An arginine on a strand of the target, an HTH hxlR-type domain-containing protein from Eubacteriales, meets three residues of the starting antibody Fv at once. The site around it includes charged helix faces and a loop carrying methionine, proline and leucine.

The target sequence: MEQTELEEFIESIRSSDISGECSVKRALDVVGGKWKLNILTLIVQLDTVRFNEMKRRLYGITNTMLTNSLKELEADKLIKRTQYNEMPLRVEYSLTEKGKSILPVLLELSKWWKQYTTDI

The starting Fv: VH: QVQLVQSGAEVKKPGASVKVSCKASGYTFTSFLINWVRQAPRQGLEWMGMINADTGEARYAQKFKDRVTMTRDTSTSTVYMELSSLRSEDTAVYYCARFPVTDESIPEDYWGQGTLVTVSS VL: DIVMTQTPLSLSVTPGQPASISCRSSESLKYTDGYTGLYWYLHKPGQPPQLLIYLVSNRYSGVPDRFSGSGSGTDFTLKISRVEAEDVGVYYCMQGTQGPPTFGGGTKVEIK

Every structure and change in binding described here is predicted, not measured. Numbering runs sequentially along each chain rather than by an antibody scheme. Antibody residues are marked heavy or light, and unmarked residues belong to the target.

## Heavy D103S

What does heavy D103S do in CDR-H3? Predicted affinity is about the same, so the start remains the working design. The aspartate forms a salt bridge with R50 and a backbone hydrogen bond to N52, whereas serine only grazes the target. The salt bridge may do little more than repay the cost of stripping water from its charges.

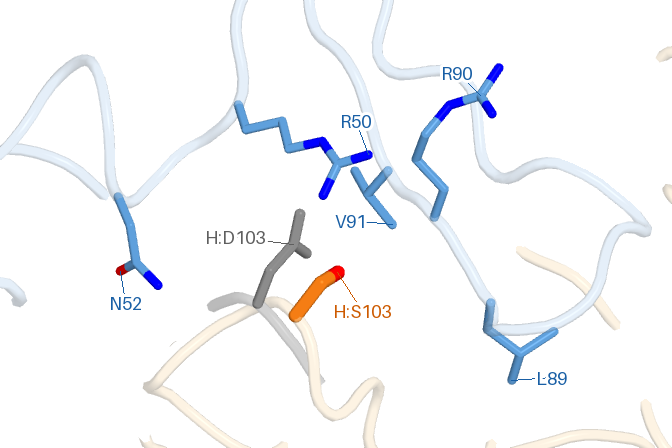
Heavy D103S is shown with the old side chain in gray, the new in orange, and target R50, N52, L89 and V91 in blue. Each close-up shows one of several predicted models, with close polar atoms joined by dashes; the text follows the consensus of the predictions, so the two can differ.

## Heavy S31K

How does heavy S31K fare in CDR-H1? It leaves predicted affinity level and is not kept. Lysine replaces serine's hydrogen bond to E74 with a salt bridge and retains the backbone bond to R81. Losses elsewhere, including the heavy D54 salt bridge to K80, may offset that gain.

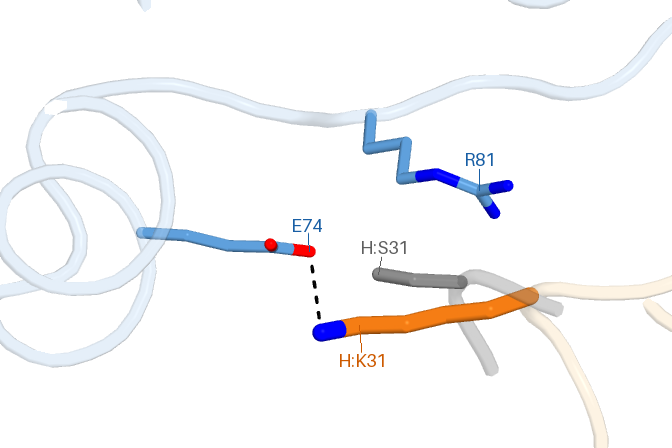
Heavy S31K is shown beside target E74 and R81.

## Heavy S105G + light G99P

What comes of editing both third CDRs with heavy S105G + light G99P? Predicted affinity is higher, and this becomes the working design. Light P99 rests against M87, which glycine hardly reached, while heavy 105 stays at the fringe of F51 and N63. Added nonpolar contact and a stiffer light loop are plausible reasons, though neither edit is tested alone.

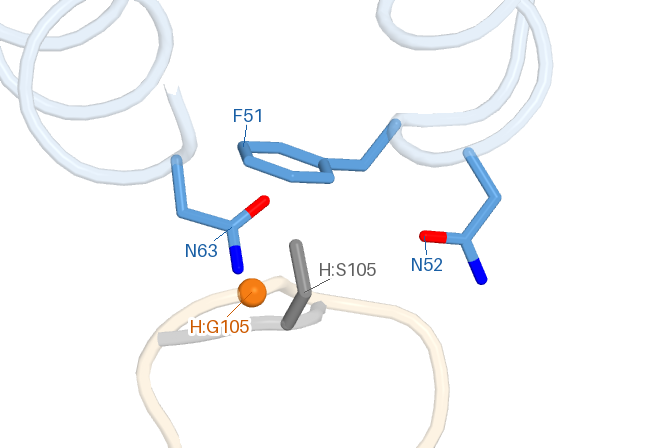
Heavy S105G is shown near target F51, N52 and N63.

## Heavy V101I

Does one extra carbon in CDR-H3, heavy V101I, matter? It gives lower predicted affinity, so valine stays. Both side chains lie against L89 and V91, and the contacts do not explain the drop. The space may simply fit valine better.

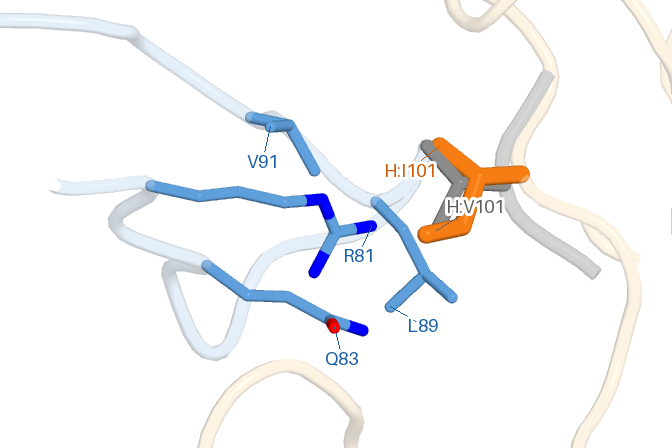
Heavy V101I is shown among target R81, Q83, L89 and V91.

## Heavy S31H + light G96T

What about heavy S31H + light G96T, the latter in CDR-L3? Predicted affinity comes out lower, and both are dropped. Histidine preserves the hydrogen bonds to E74 and R81, and threonine, like glycine, only skims M87 and P88. Salt bridges to K80 and K71 disappear elsewhere, which may account for the decline.

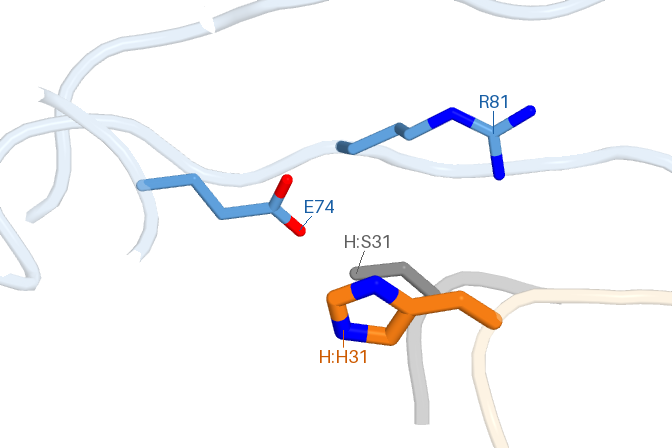
Heavy S31H is shown with target E74 and R81.

## Light Y35H + G96Q

How do CDR-L1 and CDR-L3 respond to light Y35H + G96Q? Predicted affinity hardly moves, and the working design stands. Histidine gives up the tyrosine's contact with P88, while polar glutamine merely brushes the loop from M87 to L89. The tyrosine contact therefore seems dispensable.

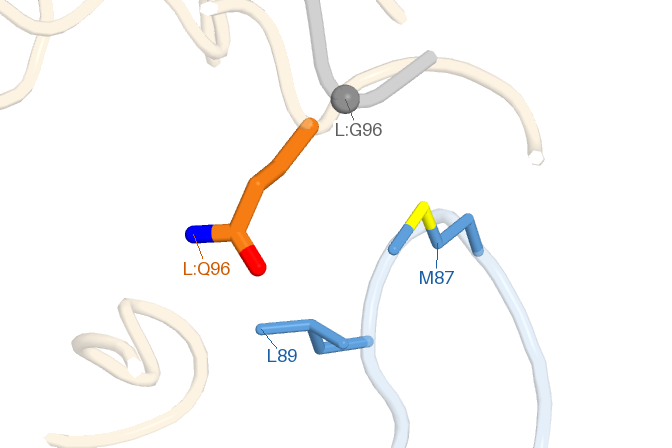
Light G96Q is shown next to target M87 and L89.

## Heavy S31D + F32Y

What happens when CDR-H1 takes heavy S31D + F32Y? There is no clear change in predicted affinity, so the pair is set aside. Both positions still lean on R81, but the aspartate puts a negative charge close to E74. The heavy E108 salt bridge to K71 is also lost.

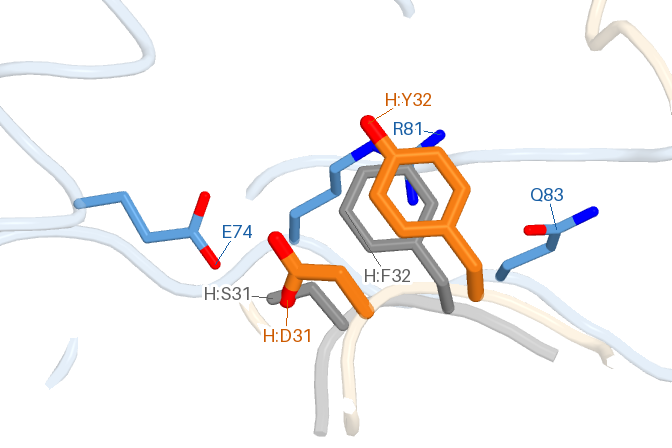
Heavy S31D + F32Y is shown with target E74, R81 and Q83.

## Heavy F32Y

And heavy F32Y by itself? Predicted affinity is higher, and the edit joins the working design. Tyrosine lies against R81 as phenylalanine does, so no new contact explains the gain, although its more polar ring may suit arginine. The comparison suggests that heavy S31D cancels this benefit in the previous design, perhaps by repelling E74.

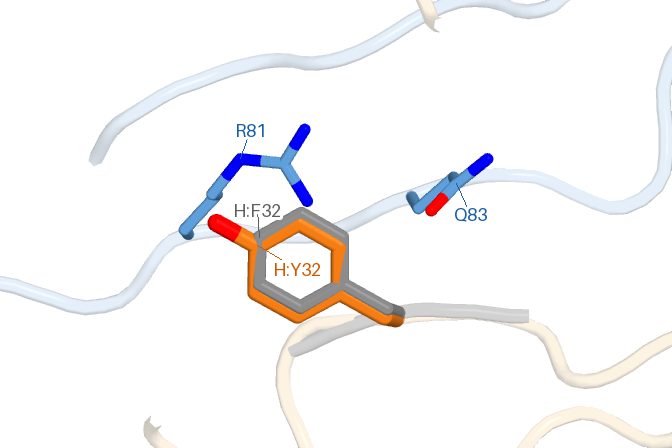
Heavy F32Y is shown beside target R81 and Q83.

## Heavy D103P + light Q98E

Where does heavy D103P + light Q98E lead? To lower predicted affinity, so neither is kept. Proline trades the R50 salt bridge for contact with P88, and light 98 in CDR-L3 remains marginal to M87. Since serine at heavy 103 loses that bridge harmlessly, a likelier cause is a reshaped CDR-H3, in which heavy V101 lets go of L89 and V91. The glutamate could also contribute.

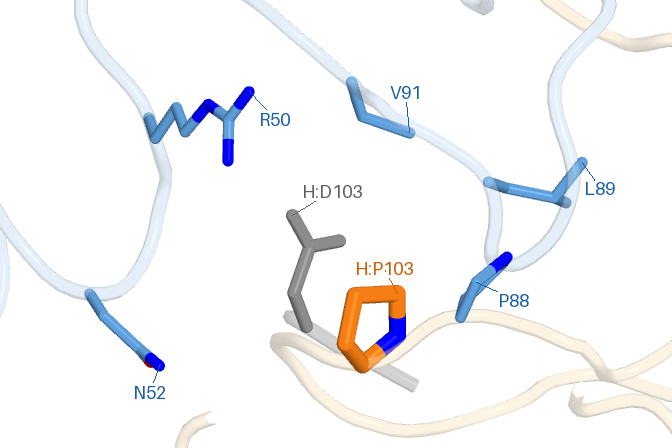
Heavy D103P is shown among target R50, N52, P88, L89 and V91.

## Light G37Y + G96M

What if two glycines gain side chains through light G37Y + G96M? The design has higher predicted affinity, and both edits carry forward. Light Y37 in CDR-L1 reaches P88, taking over from light Y35, and light M96 settles against M87 and L89. The glycines offered this nonpolar loop almost nothing, so covering it probably helps, though the two contributions cannot be separated.

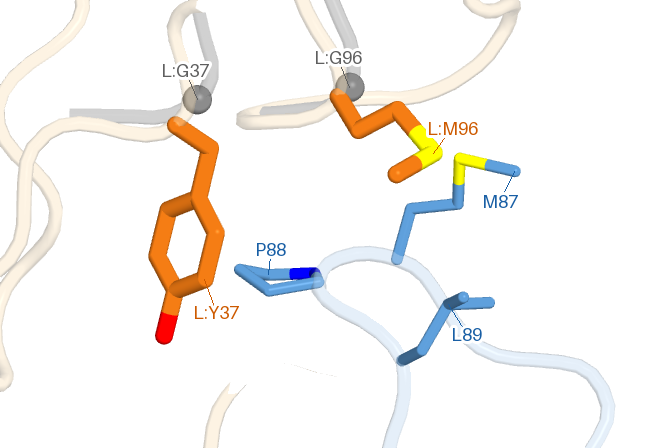
Light G37Y + G96M is shown with target M87, P88 and L89.

## Heavy N52S + D103E

How does heavy N52S + D103E compare? Predicted affinity is essentially unchanged, and the working design stays. In CDR-H2, serine loses the asparagine's hydrogen bonds to Q83 and N85. Glutamate keeps the R50 salt bridge but not the hydrogen bonds to target N52. These polar links appear to add little on balance.

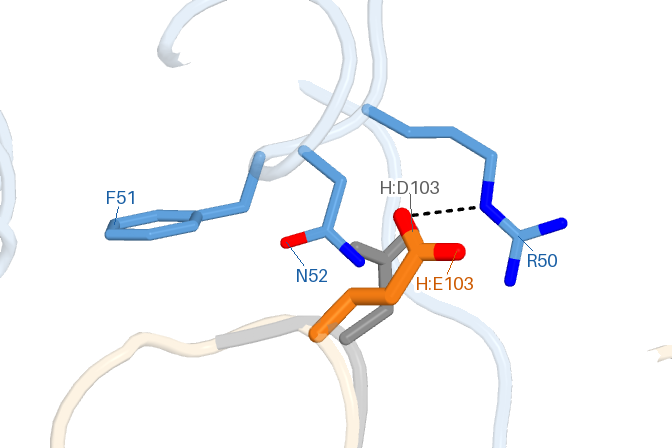
Heavy D103E is shown near target R50, F51 and N52.

## Heavy T28I + light T97L

What follows when heavy T28I + light T97L makes two threonines nonpolar? Predicted affinity is higher, making this the working design. Heavy I28 in CDR-H1 touches E74 as threonine did, and light L97 in CDR-L3 stays at the edge of M87 and P88. The contacts offer no clear explanation, and either edit could be responsible.

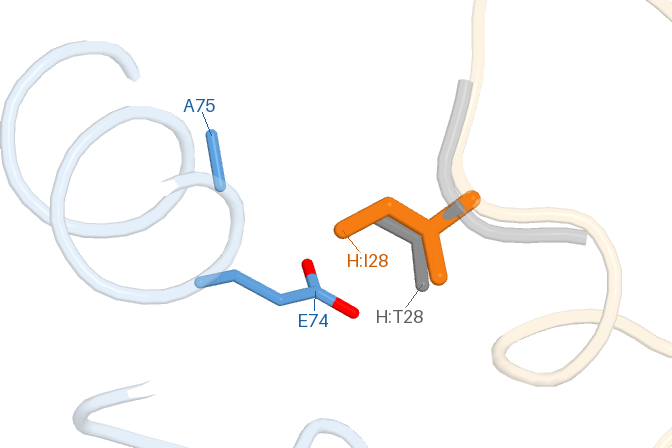
Heavy T28I is shown beside target E74 and A75.

## Heavy N52S + light P101W

What is the effect of heavy N52S + light P101W? Lower predicted affinity results, and the pair is discarded. Serine again gives up the bonds to Q83 and N85. In CDR-L3, tryptophan meets L89 instead of proline's partner M87, and heavy M50 shifts the same way. Because heavy N52S is tolerated in another pairing, lost packing around M87 is the likelier cause.

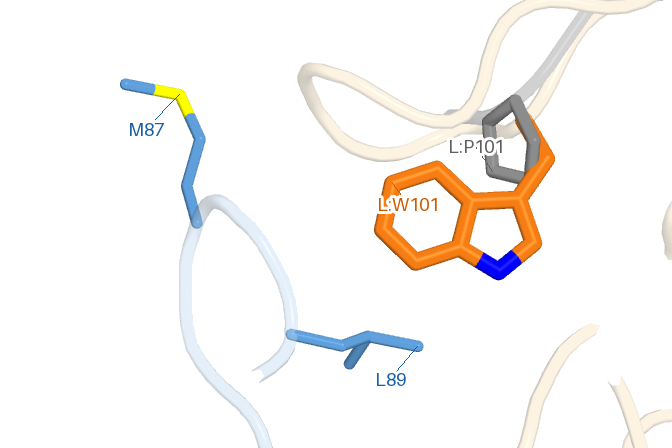
Light P101W is shown with target M87 and L89.

## Heavy S31T + light M96F

How does heavy S31T + light M96F turn out? Its predicted affinity is lower, so the working design is retained. Threonine holds on to R81 but loses serine's hydrogen bond to E74. Phenylalanine touches both M87 and L89, where methionine now touches only L89. The missing bond or an awkward fit of the rigid ring could outweigh that extra contact.

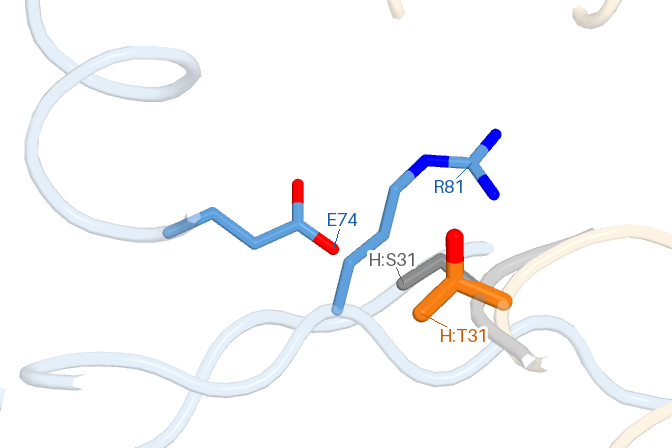
Heavy S31T is shown next to target E74 and R81.

## What the target wants

Which design is best overall? It carries heavy T28I + F32Y + S105G and light G37Y + G96M + T97L + G99P. Its predicted affinity is far higher than the start's, and its interface is modelled with confidence.

Its sequence: VH: QVQLVQSGAEVKKPGASVKVSCKASGYIFTSYLINWVRQAPRQGLEWMGMINADTGEARYAQKFKDRVTMTRDTSTSTVYMELSSLRSEDTAVYYCARFPVTDEGIPEDYWGQGTLVTVSS VL: DIVMTQTPLSLSVTPGQPASISCRSSESLKYTDGYTYLYWYLHKPGQPPQLLIYLVSNRYSGVPDRFSGSGSGTDFTLKISRVEAEDVGVYYCMQMLQPPPTFGGGTKVEIK

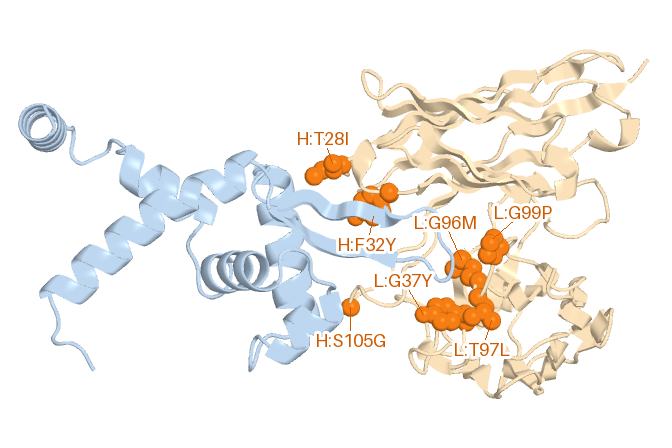
The final complex shows the target in pale blue, the antibody in pale orange, and side chains that differ from the start as orange spheres.

What, then, do the predictions favor? On the light side, they favor nonpolar cover for the target's loop: tyrosines at light 31 and 37 against P88, methionine at light 96 against L89, and proline at light 101 joining heavy M50 against M87. Light P99 and L97 arrive in favorable pairs, as do heavy G105 and I28, so their individual worth is uncertain.

On the heavy side, they favor surrounding R81 with tyrosine at heavy 32, glutamate at heavy 104, and a small serine at heavy 31 that also bonds to E74. Valine suits heavy 101 against L89 and V91, and acidic heavy D54 and E108 pair with K80 and K71. Heavy 103 accepts serine and apparently glutamate.

The predictions disfavor isoleucine at heavy 101 and an acid at heavy 31. With less certainty, because the edits come paired, they also argue against proline at heavy 103, histidine or threonine at heavy 31, and bulky aromatic rings at light 96 or 101.